The target is a carboxypeptidase regulatory-like domain-containing protein from Cytophagia. Its binding site combines a glycine-rich loop, neighbouring strands that carry hydrophobic side chains, and a small part of a helix.

Target sequence: MKRLLMIVLLAGAAMAMPNEAEAQIFSTKLRLTVLDELGNIVKGAEVALYKTEADYAREENPVQEPMLTDQKGRVTFKKLTPMSYWVVVRKGDKDNAGGGEIVSKLEEGKLNKANVVISDGL

Starting nanobody (VHH) sequence: EVQLVESGGGLVQPGGSLTLSCAASGFSLRGYNMAWYRQAPGKKRELVAFIMQGGNTIYMDSVKGRFTISRDNAKNSVYLQMNSLRAEDTAVYYCAAVPANLLMYSWGQGTLVTVSS

Co-folded model of the target and the binder:
């Protein structure tokens, strides 16, 4: 009886420690600002994140549902694993391919910020 | 002034090797991820290889096993070793610098690689 109660209490304490680490991951954010080649913000651009080059190349298995940029040309992805990501941004005939596709490893527990330029690639 | 200058391009036969260099001036490469891109005539510019500040590398599948990107922060330079060259590797090759906290690239002028029989 006493040993079973101590095991339950130890399990509870162990669960609290993993919950703190998970909370840090869930506070990791990436805000992307989408610009055209003239430096104007781009509203309504579709933005997707991928974990791997293969997923990026096929545009499959985005880490979260793709998002549209707001009237400031911004999207914020929340609850991100602190890793590097491949980024696809598209509006009409313009995209970011050949002009910057990889965001460096995100700083855990922070709002990471980056700009992405889209163009017709020519 | 921030500058990236590519060099080492030229004419080479299929199966040959070539080393591209990218010299940076006006800033230190230590704070940057670096990349090689290429653009063939009439095609969009495409990523070839990427190297992080910490030295981790990423390659496009078409060059994996044939190309090696490297950096020498003391010489403020980035290199692309190209082996087993093929005709489809013919392109202008561009060096690019990316601040770790931005997705805005600074570009060089390019160096032409021609792979021809």
């Amino acid at each position: 009886m006493k040993r079973l109660l101590m095991i339950v209490l130890l399990a509870g304490a162990a669960m609290a420690m993993p919950n703190e680490a998970e909370a840090q991951i869930f506070s990791t954010k990436l805000r992307l600002t989408v610009l055209d080649e003239l430096g104007n913000i781009v509203k309504g651009a579709e933005v997707a994140l991928y974990k791997t080059e293969a997923d990026y190349a096929r545009e499959e298995n985005p880490v979260q549902e793709p998002m549209l940029t707001d009237q400031k040309g911004r999207v914020t992805f929340k609850k991100l694993t602190p890793m590097s990501y491949w980024v696809v941004v598209r509006k009409g005939d313009k995209d970011n391919a050949g002009g910057g596709e990889i965001v460096s490893k995100l700083e855990e527990g922070k709002l990471n910020k980056a700009n992405v330029v889209i163009s017709d690639g020519l | 002034e921030v500058q990236l200058v590519e060099s080492g391009g030229g004419l080479v036969q299929p199966g040959g090797s070539l080393t591209l260099s990218c010299a940076a001036s006006g800033f230190s490469l230590r704070g940057y991820n670096m990349a090689w891109y290429r653009q063939a005539p009439g095609k969009k510019r495409e990523l070839v290889a990427f190297i992080m500040q910490g030295g981790n590398t990423i390659y496009m599948d078409s060059v994996k096993g044939r190309f090696t990107i490297s950096r020498d922060n003391a010489k403020n330079s980035v290199y692309l070793q190209m082996n087993s060259l093929r005709a489809e590797d013919t392109a202008v090759y561009y060096c690019a610098a990316v601040p770790a906290n931005l997705l805005m690239y600074s570009w060089g002028q390019g160096t032409l690689v021609t792979v021809s029989s």

All structures and outcomes here are computed, from predicted complexes assessed at their interface, rather than measured. Numbering is sequential along each chain and follows no antibody scheme.

In the starting model, binder Leu47, Ile58 and Met60 gather around target Trp86, while binder Phe50 and Leu103 meet target Ile102. Binder Tyr37, Arg45, Tyr105 and Trp107 line the target loop from Gly98 to Glu101. Each trial makes replacements in the template, the best nanobody so far, and is compared with it.

Trial 1 puts aspartate in place of Met52 in CDR2, and the variant is predicted to bind better. Methionine only grazes target Ser84, and aspartate lies just within reach of target Ser104. A short polar group may suit this serine-lined edge better than a long hydrophobic one. Elsewhere, binder Leu103 takes over from Met104 against target Asn115, and binder Trp107 leaves target Gly99. Asp52 is carried forward.

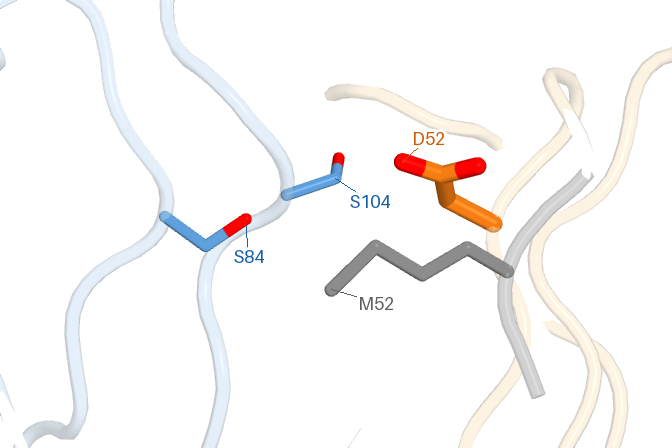
Aspartate in place of Met52 with target Ser84 and Ser104, showing the old side chain in gray, the new one in orange and target residues in blue. In every panel, a dashed line is a polar contact in that particular model; the discussion ignores those that don't recur across predictions.

In trial 2, phenylalanine in place of Leu103 in CDR3 leaves predicted binding about the same. Leucine rests against target Val103, Asn115 and Val116 and shares a backbone hydrogen bond with Asn115. Phenylalanine keeps only the packing against Asn115, so the contacts do not explain why it is tolerated. The template keeps leucine.

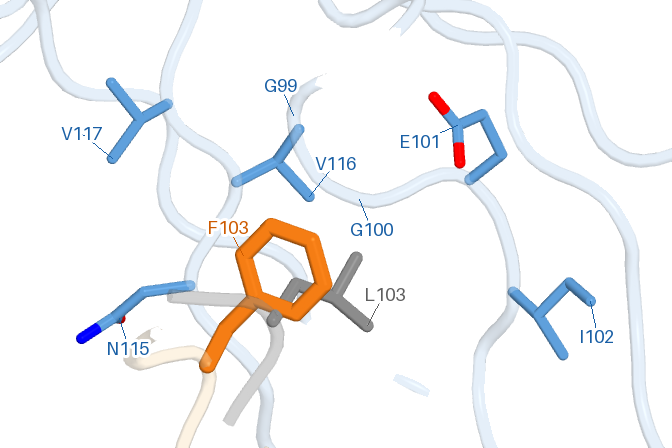
Phenylalanine in place of Leu103, with target Gly99 to Ile102 and Asn115 to Val117.

Trial 3 combines arginine in place of Asp52 with asparagine in place of Leu103, and predicted binding is far weaker. The variant cannot be placed reliably on the target, so its contacts are unknown. Arginine reverses the charge near target Ser104, while asparagine brings a polar amide to where leucine meets two target valines. Either could be responsible.

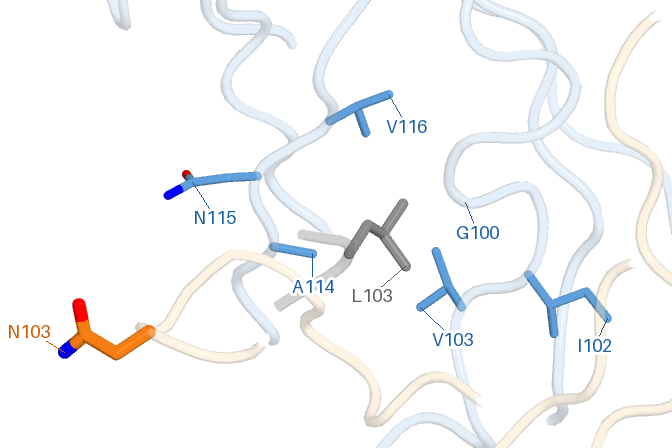
Asparagine in place of Leu103, laid onto the template's pose, with target Ile102, Val103, Asn115 and Val116 among the residues drawn.

With aspartate in place of Phe50 in CDR2 and isoleucine in place of Leu103, the trial 4 variant is predicted to bind worse. No dependable pose emerges. Exchanging the ring that covers target Ile102 for a charged group is a plausible cost, although isoleucine's different branching could also disturb the fit of CDR3. Neither replacement is kept.

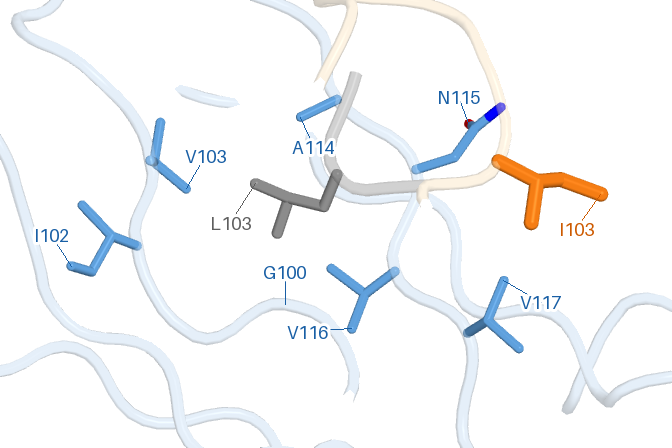
Isoleucine in place of Leu103, laid onto the template's pose, with target Gly100, Ile102, Val103 and Ala114 to Val117.

Trial 5 tests serine in place of Phe50 alone, and predicted binding is far weaker. The modelled complex is too uncertain for contacts to be read, but this time the loss belongs to one position. A small hydroxyl side chain probably cannot provide the hydrophobic cover that phenylalanine gives target Ile102.

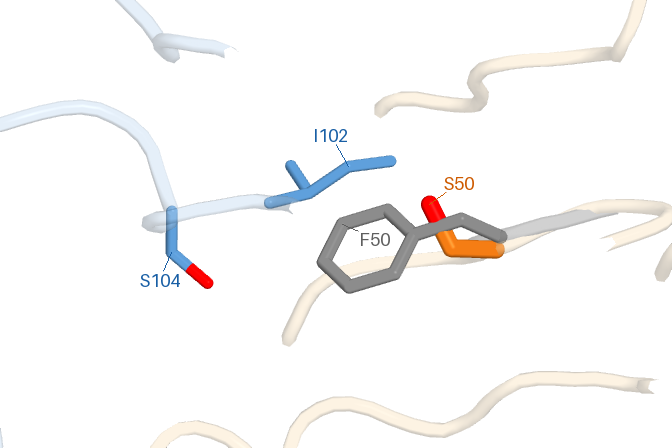
Serine in place of Phe50, with target Ile102 and Ser104.

Trial 6 introduces tryptophan in place of Ile58 in CDR2 and threonine in place of Tyr105 in CDR3, and the variant is predicted to bind far worse. In the template, Ile58 sits against target Trp86 and Ile102, and Tyr105 lies over target Gly99 and Gly100. Tryptophan may crowd the first patch, and threonine may be too small to cover the second. With no reliable pose and two replacements, the cause stays open.

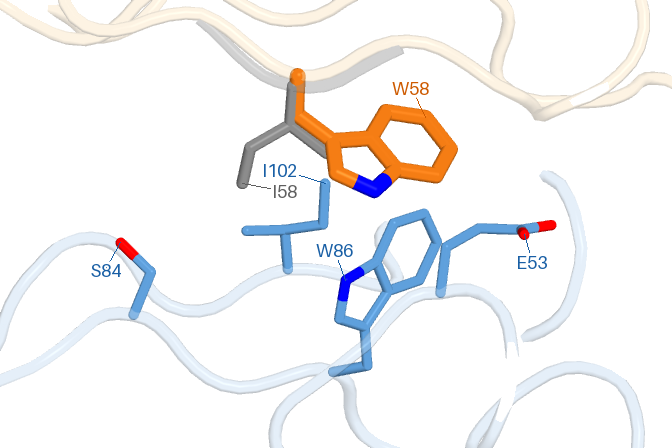
Tryptophan in place of Ile58, laid onto the template's pose, with target Glu53, Ser84, Trp86 and Ile102.

In trial 7, leucine in place of Asn33 in CDR1 and leucine in place of Phe50 leave predicted binding essentially unchanged. The hydrogen bond from Asn33 to target Ser104 gives way to glancing contact with target Ile102 and Ser104, while Leu50 still packs against target Ile102. The pose shifts, adding contacts from binder Arg45, Ile58 and Pro99 to target Gly98, Glu53 and Ser104, respectively. Binder Leu47 and Ile58 lose target Ile102, and binder Leu103 stops packing against target Asn115. These gains and losses may cancel, and the template stays as it is.

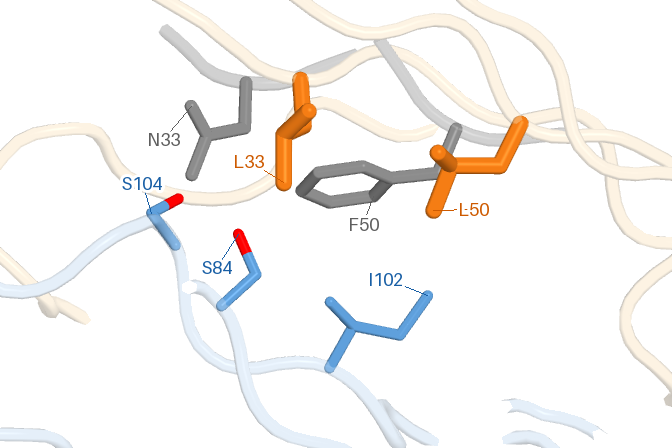
Leucines in place of Phe50 and Asn33, with target Ser84, Ile102 and Ser104.

Proline in place of Ala100 in CDR3, in trial 8, makes no appreciable difference to predicted binding. Alanine brushes target Ser104, and proline is equally marginal beside target Lys113 and Ala114. The loop seems to accept a more rigid residue here without profiting from it, and alanine stays.

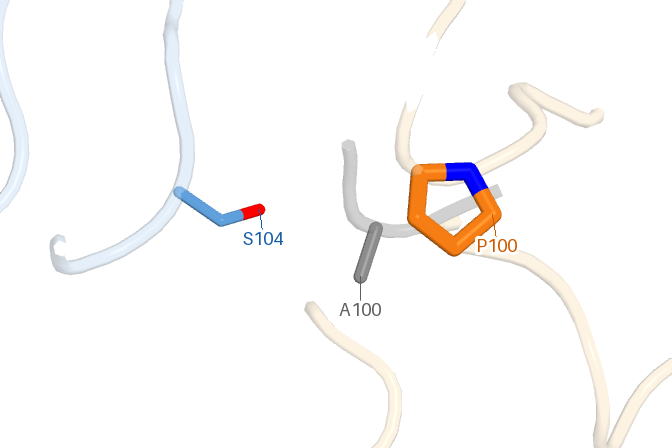
Proline in place of Ala100, with target Ser104.

Trial 9 brings together tyrosine in place of Asn33, lysine in place of Phe50 and threonine in place of Ala100, and predicted binding is far weaker. The prediction settles on no trustworthy arrangement. Lysine would put a charge by hydrophobic target Ile102, but the two larger side chains near target Ser104 could also contribute.

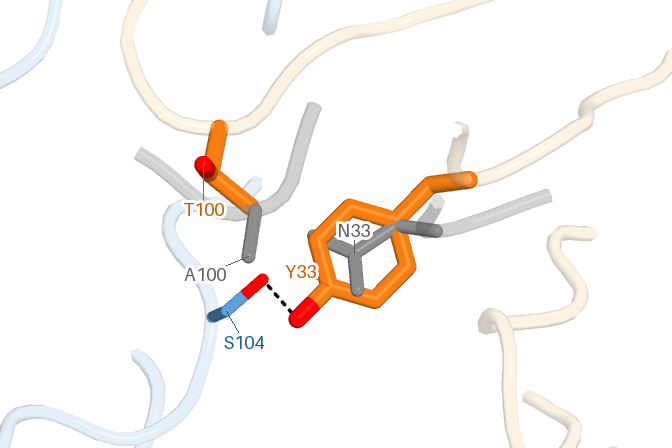
Threonine in place of Ala100 and tyrosine in place of Asn33, with target Ser104.

With arginine in place of Ile58 as its only replacement, the trial 10 variant is predicted to bind far worse. Its position on the target is uncertain. The space that isoleucine fills beside target Trp86 and Ile102 is largely nonpolar, and a long, charged side chain probably suits it in neither size nor chemistry.

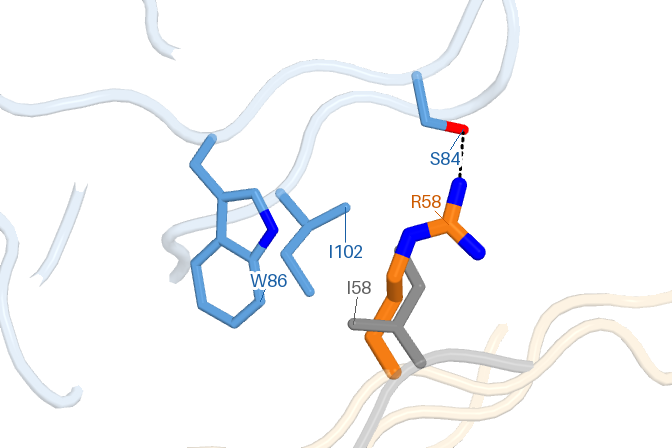
Arginine in place of Ile58, with target Ser84, Trp86 and Ile102.

Trial 11 puts methionine in place of Phe50, and predicted binding is weaker, again without a dependable pose. Hydrophobicity alone therefore seems insufficient opposite target Ile102. A ring, or the branched leucine tolerated alongside the other replacement in trial 7, may offer a better-defined surface than flexible methionine. The template still differs from the start only by Asp52.

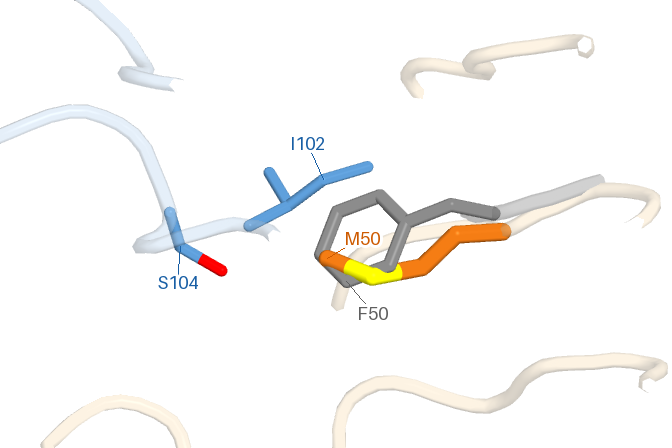
Methionine in place of Phe50, with target Ile102 and Ser104.

Trial 12 pairs isoleucine in place of Leu29 in CDR1 with asparagine in place of Tyr59 in CDR2, and predicted binding is stronger. Position 29 has no consistent contact with the target before or after, and position 59 only skims target Glu53 in both forms. The pose shifts, and binder Asp61 gains a backbone hydrogen bond to target Glu53. The benefit appears indirect and cannot be assigned to either replacement. Both enter the template.

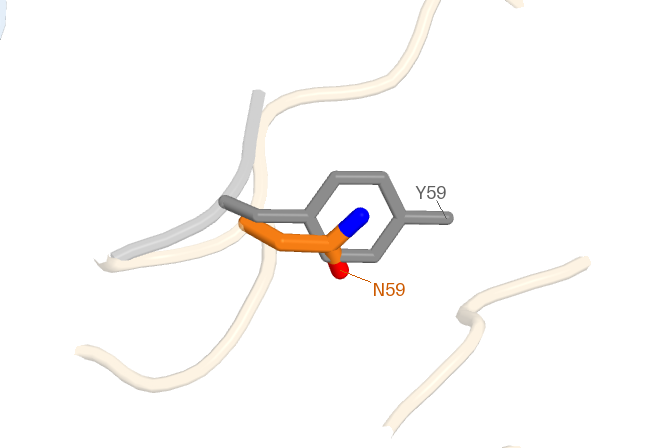
Asparagine in place of Tyr59, with no target residue close enough to be drawn.

In trial 13, tyrosine returns in place of Asn59, together with alanine in place of Val98 in CDR3, and the variant is predicted to bind better. Position 59 loses its faint contact with target Glu53, and neither valine nor alanine at position 98 steadily engages the target. As the pose shifts, binder Leu103 gains packing against target Ile102 and binder Met104 against target Val117. The new hydrogen bond from binder Asp61 is lost, as is the packing of binder Met60 and Leu103 against target Trp86 and Asn115, respectively. Alanine may let CDR3 settle differently, though its effect is not isolated. The template now carries Ile29, Asp52 and Ala98, with Tyr59 restored.

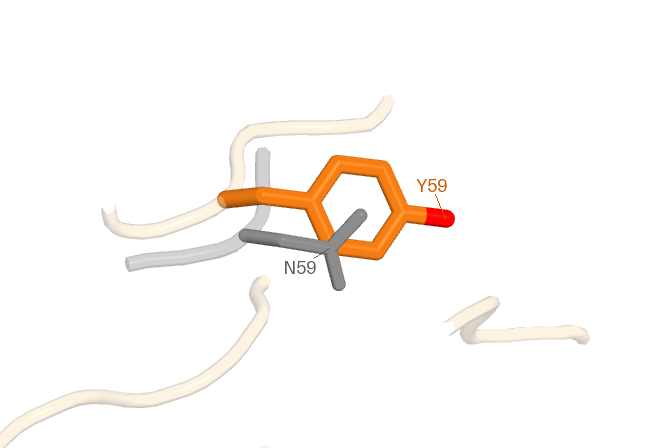
Tyrosine in place of Asn59, with no target residue near enough to appear.

Trial 14 tests tryptophan in place of Asn101 in CDR3, and predicted binding stays about level. Both residues form a backbone-to-backbone hydrogen bond with target Asn115. Such a bond does not involve the side chain, which may explain why so large a change matters so little. The template retains asparagine.

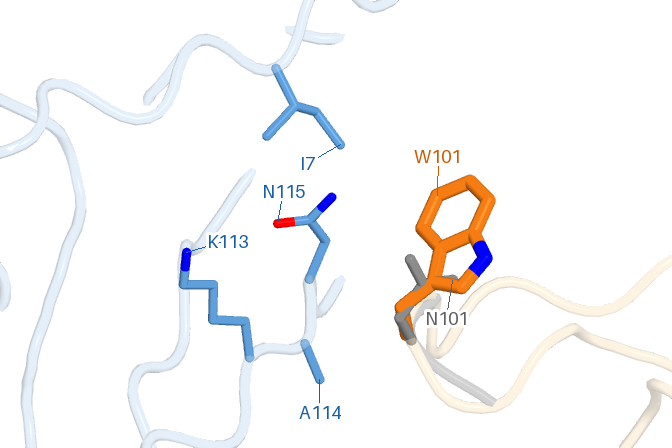
Tryptophan in place of Asn101, with target Ile7, Lys113, Ala114 and Asn115.

With valine in place of Ile58, in trial 15, predicted binding is stronger. Valine is one carbon smaller but keeps the branched, nonpolar shape and the contacts with target Trp86 and Ile102. Binder Asn56 now rests against target Lys105, and binder Asp61 regains its backbone hydrogen bond to target Glu53. The smaller side chain may let its neighbours approach the target more closely. Val58 joins the template.

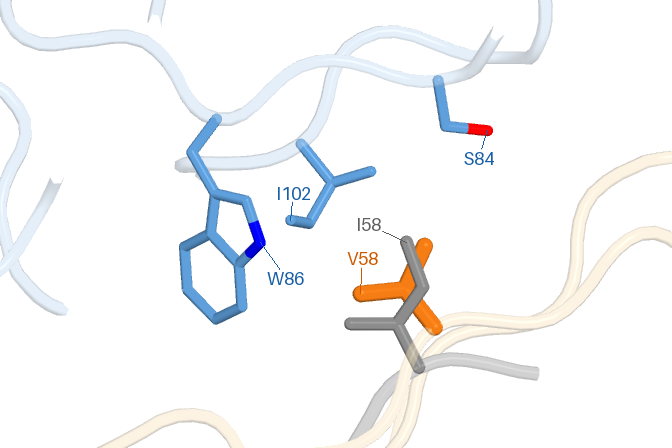
Valine in place of Ile58, with target Ser84, Trp86 and Ile102.

Trial 16 combines serine in place of Arg30 in CDR1 with tryptophan in place of Asn101 and glycine in place of Met104 in CDR3, and the variant is predicted to bind better. Position 30 makes no lasting contact in either form. Trp101 keeps the backbone bond with target Asn115 but lacks the contact that asparagine makes with target Lys113 in this template. Glycine gives up methionine's packing against target Val117 and only grazes that residue and target Gly99. Next to it, however, binder Leu103 gains packing against target Val103 and a backbone-to-backbone hydrogen bond with target Val117. Glycine's flexibility may help CDR3 align with the target strand, but no variant tests it alone. All three replacements are carried forward.

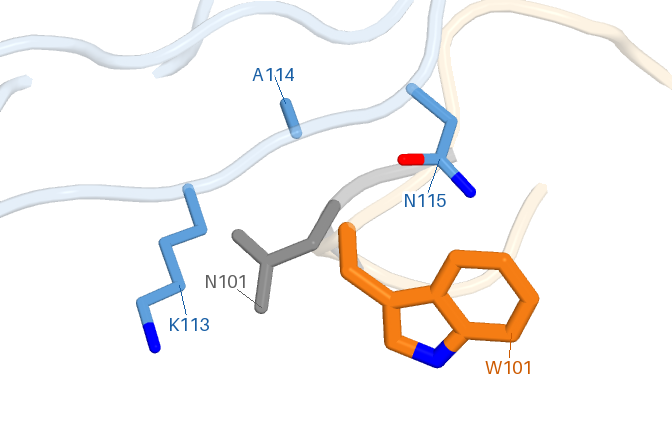
Tryptophan in place of Asn101, with target Lys113, Ala114 and Asn115.

Trial 17 puts threonine in place of Trp101 and glutamate in place of Tyr105, and predicted binding is far weaker. No reliable pose shows whether the backbone bond with target Asn115 survives. Glutamate substitutes a charge for the flat ring over target Gly99 and Gly100, and seems the likelier cause because position 101 accepts two very different residues. An effect of threonine cannot be excluded, and the template is unchanged.

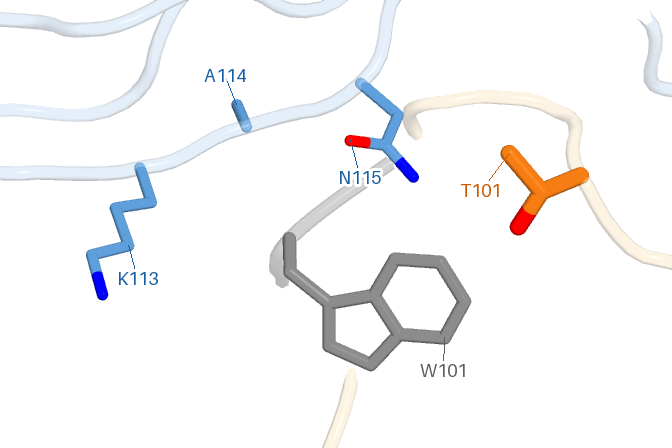
Threonine in place of Trp101, laid onto the template's pose, with target Lys113, Ala114 and Asn115.

The best design in the series is that of trial 16, which differs from the start by Ile29, Ser30, Asp52, Val58, Ala98, Trp101 and Gly104. It is predicted to bind far better than the starting nanobody, and its interface is modelled with confidence.

Final sequence: EVQLVESGGGLVQPGGSLTLSCAASGFSISGYNMAWYRQAPGKKRELVAFIDQGGNTVYMDSVKGRFTISRDNAKNSVYLQMNSLRAEDTAVYYCAAAPAWLLGYSWGQGTLVTVSS

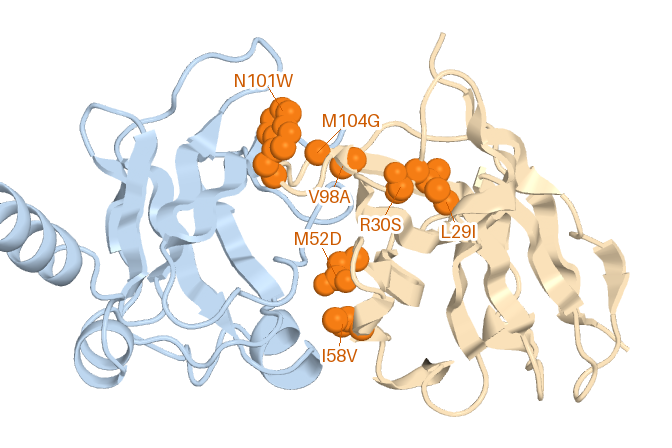
The whole final complex, with the target in pale blue, the binder in pale orange and side chains that differ from the start as orange spheres.

The predictions favor a binder that covers target Trp86 and Ile102 with well-fitted hydrophobic side chains, here Leu47, Phe50 and Val58. Position 50 suits phenylalanine, with leucine tolerated in one combination, and position 58 suits a compact branched residue, valine ahead of isoleucine. Polar residues border this patch: in the final model, binder Asp52 rests against target Ser104 and hydrogen-bonds to the backbone of target Lys105, while binder Asn56 also meets Lys105. Binder Asp61 makes a backbone hydrogen bond to target Glu53 despite their like charges.

In CDR3, the predictions favor backbone pairing with target Asn115 and Val117 through binder positions 101 and 103. Position 101 accepts asparagine or tryptophan. Binder Leu103 lies against target Gly100 to Val103 and Val116, and phenylalanine offers no advantage there. Small residues at binder positions 98 and 104 accompany stronger predicted binding, although only in combinations. The target's glycine-rich loop is held by binder Tyr37 and Tyr105, whose flat rings suit its exposed backbone, and by a hydrogen bond from binder Arg45.

The clearest replacements to avoid are serine or methionine at binder position 50 and arginine at 58, each of which weakens predicted binding alone. Charged residues at 50, arginine at 52, tryptophan at 58, asparagine at 103 and loss of the ring at 105 also appear unfavorable, but that evidence comes only from variants with several replacements.